The target is a bacterial misacylated tRNA(Ala) deacylase, and the binder is a 116-residue nanobody, numbered sequentially along its chain. Nothing here is measured: structures and binding outcomes are computational predictions.

Target: MGVPGTRGAPPPEIEKSELFAVDAYRRSFDSTVLAVDREQNRVALARTAFYPGGGGQPHDVGTLRWDGGSARVTRVKRDAGRIWHWLDAEDPSSAEASRAPLPSASTEVLGELDWERRHTLMRTHTALHILCGVIWSEYRIAVTGGNMEPGRGRLDFPLDHIDTGLGRRVERRINEEVDRAREVLVDFLDRSEADLDPALIRTAVGLIPREIDPLRVIDIVGLDKQADGGTHVADTAEVGRVAVTGTSSKGRSNKRIRIELRDPPAPG

Starting design: EVQLVESGGGQVETGGSLRLSCQASGSISDLDFVAWFRQRPGKEREFVATIFIPSGGTTYGSSVKGRFTISRDNAKSTVYLQMNSLKPEDTAVYYCYAGIGTPRSWGQGTQVTVSS

Predicted starting complex, target first:
Amino acid sequence: MGVPGTRGAPPPEIEKSELFAVDAYRRSFDSTVLAVDREQNRVALARTAFYPGGGGQPHDVGTLRWDGGSARVTRVKRDAGRIWHWLDAEDPSSAEASRAPLPSASTEVLGELDWERRHTLMRTHTALHILCGVIWSEYRIAVTGGNMEPGRGRLDFPLDHIDTGLGRRVERRINEEVDRAREVLVDFLDRSEADLDPALIRTAVGLIPREIDPLRVIDIVGLDKQADGGTHVADTAEVGRVAVTGTSSKGRSNKRIRIELRDPPAPG
Amino acid sequence: EVQLVESGGGQVETGGSLRLSCQASGSISDLDFVAWFRQRPGKEREFVATIFIPSGGTTYGSSVKGRFTISRDNAKSTVYLQMNSLKPEDTAVYYCYAGIGTPRSWGQGTQVTVSS
């Protein structure tokens, strides 16, 4: 039984342990401590919804709770085949606030993401993929680099020329794609299947070692399909309004486009 | 799966106001967003407004910005669309759209008719 918004079967190890990869909307979860690293004050979990970073998307933050303790998760990173969670004290003002307590191996824990931050990252990441699709549809040029923070991001493209209206046109096109409420799917394609898929933008696949199989792909249906390990919203309408805040030349055939999400608070 | 019920539609003269409601079957605090879309006669469905529940942020389609305001009342599990300075081109069926991840839900729609 698959998670909604997911096609093709994930590898069994990913399905069991990397909850963010199969259900981006999992914001709380139970797990077990597999290993403790007292030197770095971090724990590895049997399964986690905390994204460990990568592909230009920052790691998640949040909390772990267990019988007899709690801690902030301040950093998450994949290291030596495990996803490690760095722990810090939840209340540094307490009398024993010098270091976070560490749960022991085999302890059951309850994890909770900072959901506002994670959801904003999901919206931002999908906005950047929309930008990829818009540039591809106009120029048949794939992204060469990028980075994001909650609500802000930038991508680099090997474009020869920026005309005066590029930013305004790209902004309009992104927001048109948001308004279409296109479905955003997570799919797992084997490498032979990916090689035959005419809709797949192949630049990211070429950077991925051939032994990584199947590929996790994000398909913004009808717009952009590419390999990606990060978290996304389930349709483009959930991105919201996007502004192109800058276009600049980084050199001959190297142009940068910057975006921000625009959603001022509701009155009252 | 969340269920959404729109209300508050009706007939109003140009320049008038209406307030639409979208009541959700659970707590709206659990949703990721609530959006309004509309379908004008003979047109495709188009975006009107969104409120993002985790942040409280809002966004609007260009044709309604400055005239429409989206808001929420958590105690009533309801999202509102206040529509001011209505024009005949605002005549449409208005739909509420929301979800907790997937699946997503649409309401049944409420008719708004703006007479000249």

The nanobody's CDR2 sits against the target's helical W115, E116, H119 and R123, then runs alongside its tail at P264 and A266. CDR1 reaches target Y25 and R27, CDR3 meets the acidic D235 and E238, and framework residue F47 rests on target D179 and R241. Each trial modifies the incumbent, the best design so far.

## Trial 1: CDR1

Problem: Do D30P and D32S make this a better or a worse predicted binder?

Solution: A far worse one, with no reliable pose. Binder D30 only grazes target R27, but D32 forms a salt bridge with R27 and a hydrogen bond with W115. Serine gives up that charge, while proline may constrain the loop.

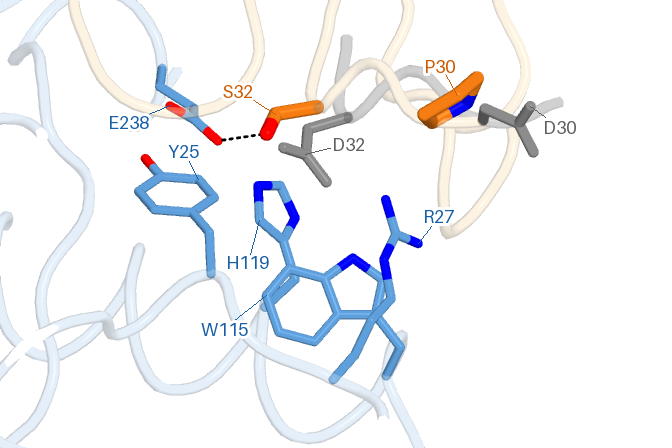
D30P and D32S near target R27 and W115, with old side chains gray, new ones orange and target residues blue. Dashes in these pictures mark polar contacts in a single prediction; some don't hold up in repeat predictions, and the text doesn't count them.

## Trial 2: All three loops

Problem: True or false: the D32N, F52Y, P54G, G101S variant is predicted to outperform the incumbent.

Solution: False; it falls far short and cannot be placed confidently. Asparagine neutralizes D32, tyrosine adds a hydroxyl where F52 nestles against target R123, E238, G240 and D263, and glycine removes the P54 ring from the target helix. Any could matter.

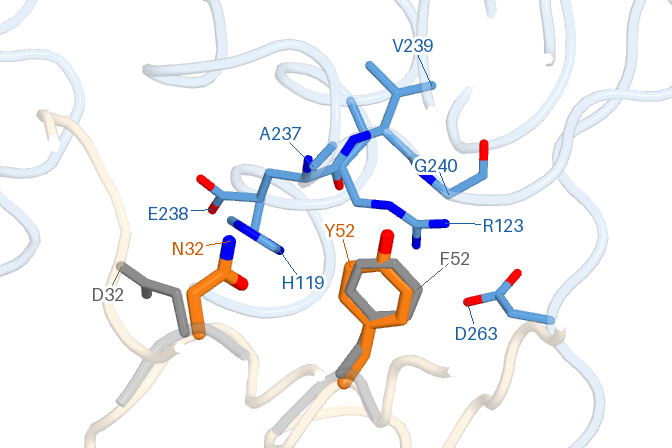
F52Y and D32N laid onto the incumbent's pose, near target H119, R123 and E238.

## Trial 3: Positions 52 and 104

Problem: Are F52Y and R104E likely to reinforce the interaction?

Solution: No, they likely undermine it severely, and the pose is uncertain. Binder R104 forms salt bridges with target D235 and E238, so glutamate would plausibly be repelled. F52Y may contribute too.

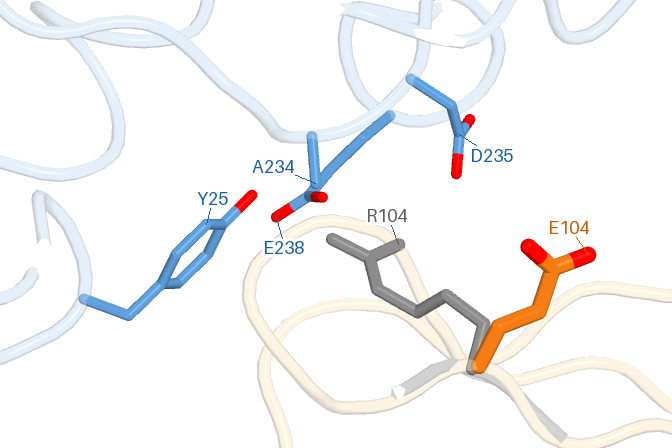
R104E laid onto the incumbent's pose, near target D235 and E238.

## Trial 4: Positions 28 and 56

Problem: Is predicted complex formation favored or disfavored by I28V and G56S?

Solution: Strongly favored, and both carry forward. The contacts do not explain why. Binder position 28 makes no lasting target contact either way, and S56 only brushes the tail, losing glycine's backbone hydrogen bond with target A266. Elsewhere, binder T102 gains contact with A234, while F52 loses E238.

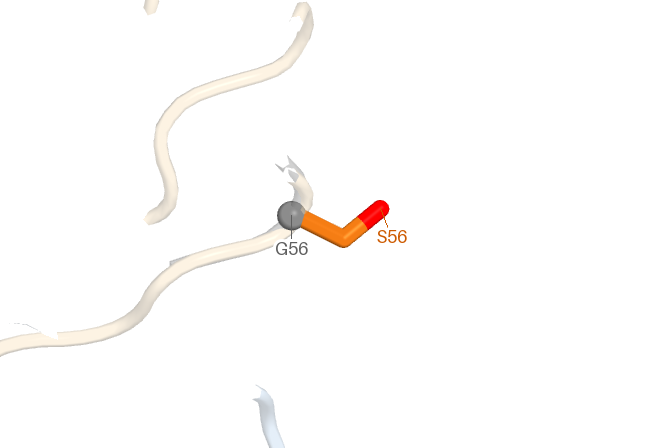
G56S, with no target residue close enough to draw.

## Trial 5: CDR2 and position 101

Problem: How is the F52V, S55T, G57R, G101S variant expected to fare against the incumbent?

Solution: Far worse, with no dependable pose. Valine probably cannot fill the space F52 occupies against target R123, G240 and D263, and arginine may crowd the tail that binder G57 skims.

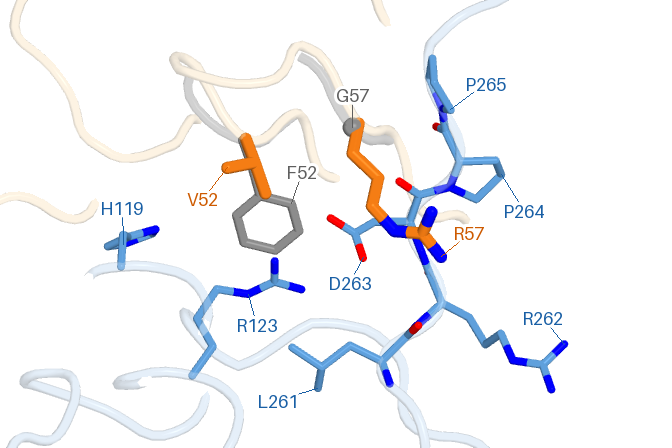
F52V and G57R laid onto the incumbent's pose, near target R123 and D263.

## Trial 6: Position 52 and CDR3

Problem: Do F52Y, G101Q, T102G and R104K make a better or a worse predicted binder?

Solution: A far worse one, whose placement is unclear. Lysine keeps R104's charge but lacks the broad guanidinium group that engages target Y25, D235 and E238. Glycine removes T102's side chain from target P4 and A234, and F52Y recurs, so the cause is unresolved.

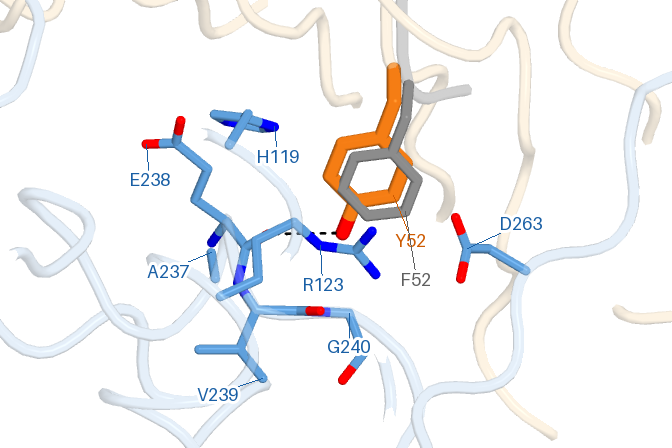
F52Y near target R123, E238, G240 and D263.

## Trial 7: Positions 55 and 56

Problem: True or false: the S55R, S56G variant is predicted to outperform the incumbent.

Solution: False; it underperforms by a wide margin. Binder R55 trades serine's contact with target E116 for a salt bridge with D263, but approaches the positive R123, which may offset the gain. G56 recovers its backbone bond with A266, yet also reverses part of trial 4.

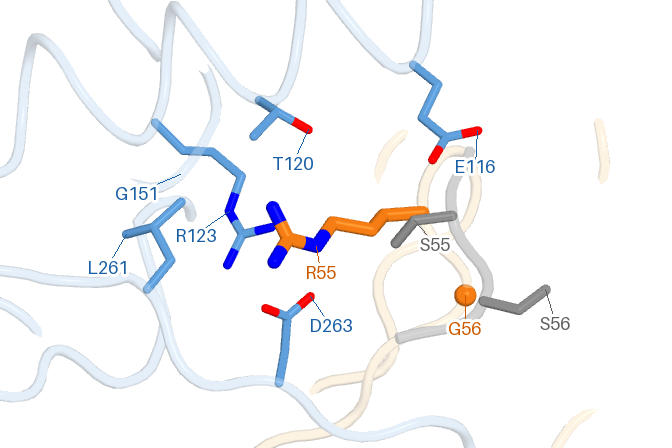
S55R and S56G near target E116, R123 and D263.

## Trial 8: CDR2 and position 102

Problem: Are F52Y, S55D, G57S and T102R likely to reinforce the interaction?

Solution: No, they likely weaken it greatly, leaving no trustworthy pose. Aspartate at binder position 55 would face the similarly charged target E116, and arginine may be too large for T102's spot against P4 and A234.

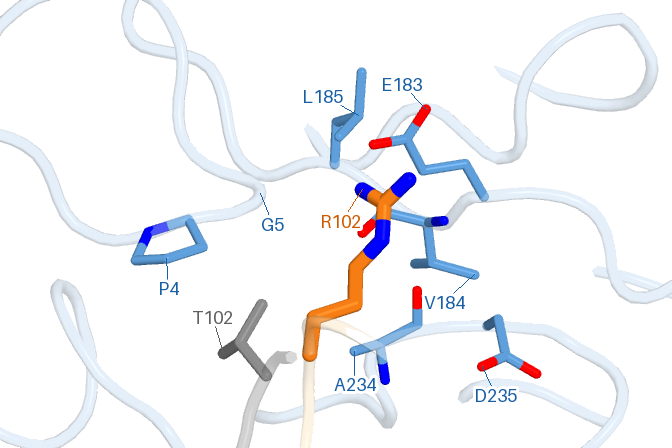
T102R laid onto the incumbent's pose, near target P4 and A234.

## Trial 9: Aromatics and position 58

Problem: Is predicted complex formation favored or disfavored by F33Q, F52D, T58K and Y97R?

Solution: Strongly disfavored, with the pose unresolved. The binder loses the rings of F33 against target E238, F52 against R123 and Y97 against D235, plus T58's hydroxyl beside P264. Polar and charged replacements apparently cannot compensate.

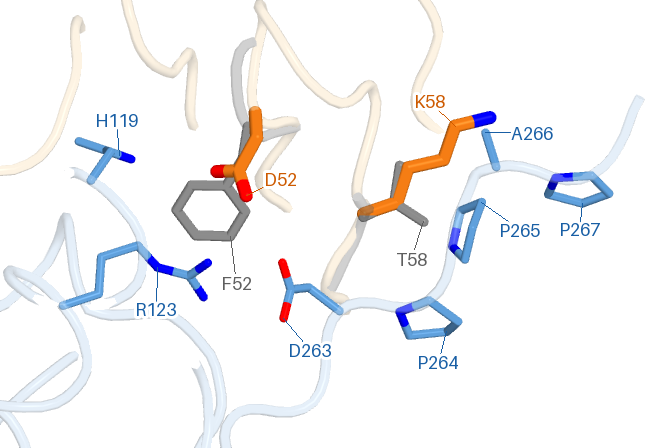
F52D and T58K laid onto the incumbent's pose, near target R123 and P264.

## Trial 10: Positions 58 and 101

Problem: How is the T58F, G101P variant expected to fare against the incumbent?

Solution: Far worse, and no convincing pose emerges. Phenylalanine cannot make T58's side-chain hydrogen bond to the backbone of target P264. Binder G101 scarcely meets Y25, but proline could distort CDR3.

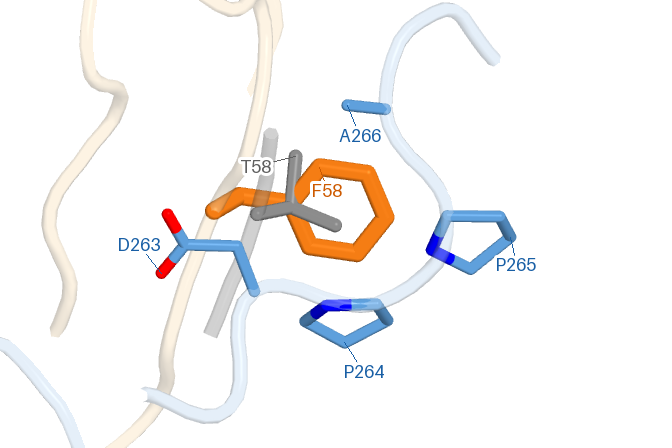
T58F beside target residues D263 to A266.

## Trial 11: Across the loops

Problem: Do D32N, S55Y, S56A and G101A make a better or a worse predicted binder?

Solution: A far worse one, in a shifted pose. Binder Y55 lies against target W115, E116 and H119 and hydrogen-bonds to H119. However, N32 lacks aspartate's contacts with W115 and H119, F52 leaves G240 and D263, and neither alanine holds a contact. The new packing seems to cost the original fit.

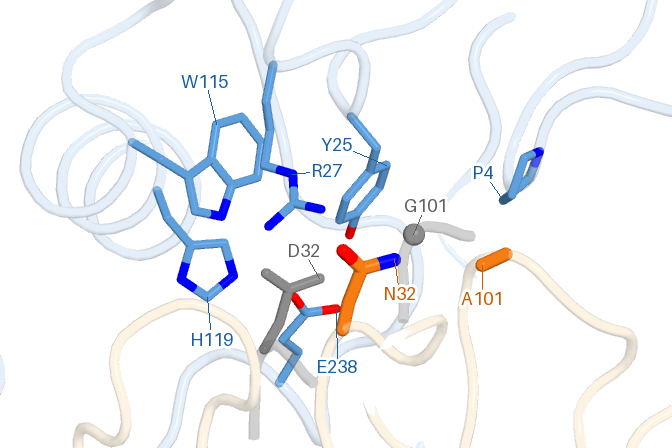
D32N and G101A near target Y25, W115 and H119.

## Trial 12: Positions 54 and 57

Problem: True or false: the P54H, G57F variant is predicted to outperform the incumbent.

Solution: False; it does far worse and has no settled pose. Binder P54 fits against target W115, E116 and H119, while G57 lies close to the tail. Bulky aromatic rings may not fit either space.

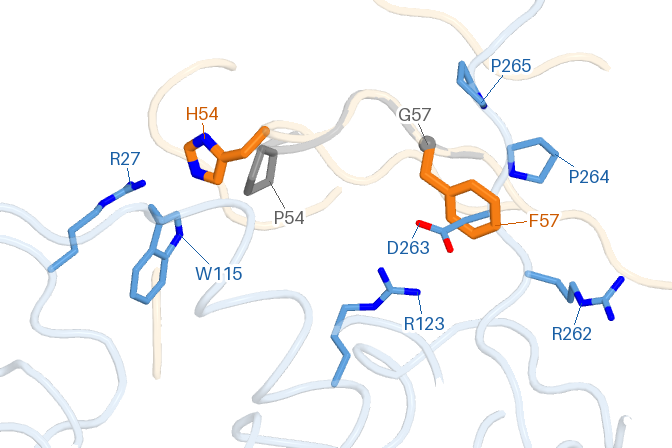
G57F and P54H laid onto the incumbent's pose, near target W115 and P264.

## Trial 13: Positions 31, 56, 102 and 103

Problem: Are L31F, S56N, T102G and P103R likely to reinforce the interaction?

Solution: Yes, likely reinforced, and all four carry forward. Binder N56 restores the backbone bond with target A266, and R103 packs against P4 as G102 largely lets go. F31, like leucine, makes no lasting contact. Binder T59 gains a hydrogen bond to the R262 backbone, although R104 loses its bonds to Y25 and E238. No single substitution can take the credit.

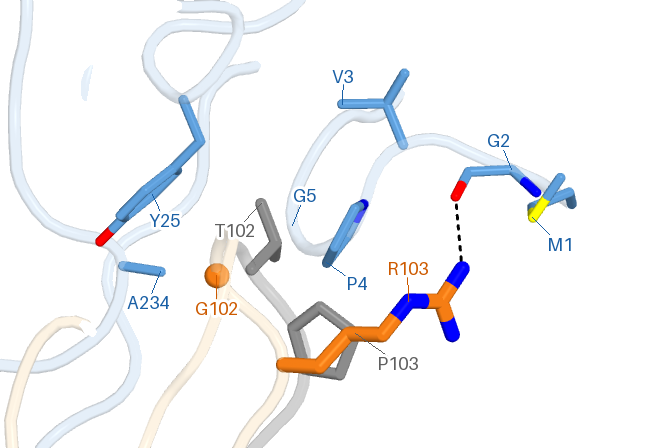
T102G and P103R near target P4, Y25 and A234.

## Trial 14: Positions 54 and 102

Problem: Is predicted complex formation favored or disfavored by P54M and G102A?

Solution: Disfavored. Binder A102 rests on target P4 and Y25, and R104 regains Y25 and E238. But M54 loses proline's contact with H119, and T59 loses its bond to R262. Proline's compact, rigid ring may suit this helix better.

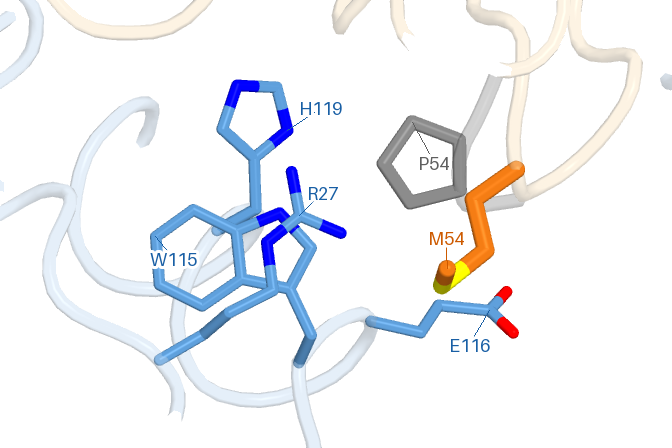
P54M near target W115, E116 and H119.

## Trial 15: Positions 58 and 103

Problem: How is the T58E, R103F variant expected to fare against the incumbent?

Solution: Worse. Binder F103 still touches target P4, and E58 keeps its backbone bond with P264. Threonine's side-chain bond to P264 disappears, however, as does N56's bond with A266, suggesting a looser hold on the tail.

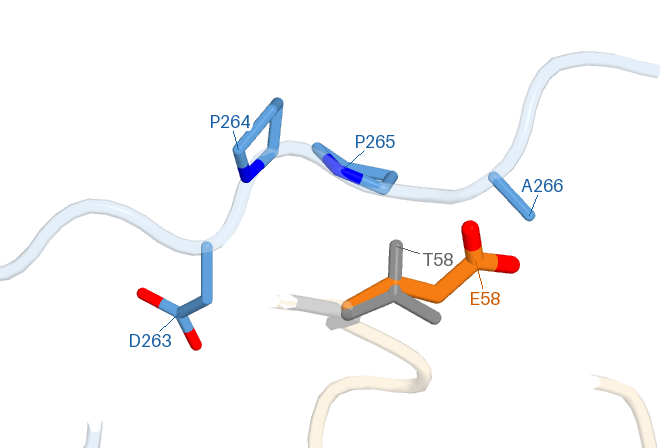
T58E beside target residues D263 to A266.

## Trial 16: Positions 55 and 102

Problem: Do S55R and G102F make a better or a worse predicted binder?

Solution: A far worse one, despite new contacts. Binder R55 bonds with target T120 and D263 but again sits near R123. F102 spreads across target P4, G5, D23, Y25 and A234, while R103 loses P4. Charge repulsion and crowding are both plausible.

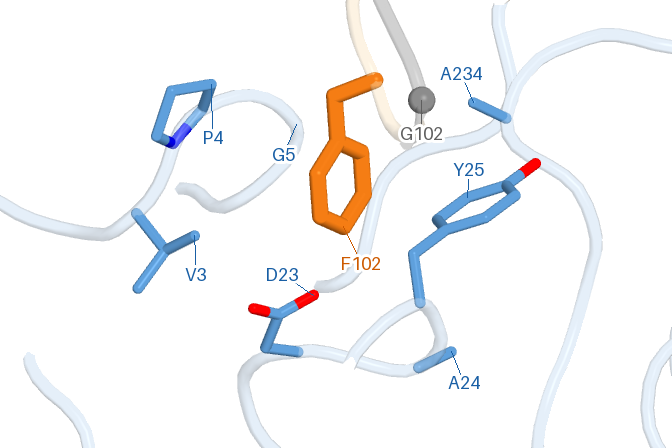
G102F near target P4, D23, Y25 and A234.

## What this target wants

The best design comes from trial 13. It carries I28V, L31F, G56N, T102G and P103R, has a confidently modelled interface, and is predicted to bind far better than the start.

Final design: EVQLVESGGGQVETGGSLRLSCQASGSVSDFDFVAWFRQRPGKEREFVATIFIPSNGTTYGSSVKGRFTISRDNAKSTVYLQMNSLKPEDTAVYYCYAGIGGRRSWGQGTQVTVSS

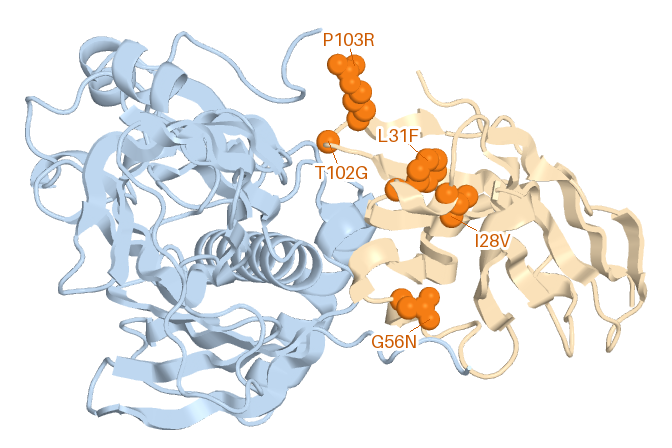
The final complex, with the target pale blue, the binder pale orange and side chains that differ from the start as orange spheres.

The predictions favor keeping the binder's central contacts: an acidic D32 by target R27 and W115, a hydrophobic F52 against R123 and G240, a compact P54 on the helix, and T58's hydroxyl beside P264. Aromatic F33 and Y97 and positive R104 cover the acidic E238 and D235, while framework F37 and F47 rest on D179. Every substitution came with others, so these preferences are inferences.

The gains come with changes around that core, including asparagine at binder position 56 and glycine followed by arginine at 102 and 103. The predictions argue against replacing F52, even with tyrosine, against adding bulk or charge at 55 and 57, and against large side chains at 102 or an acid at 104. They also caution against chasing extra contacts, since several variants gain new ones and are still predicted to bind worse.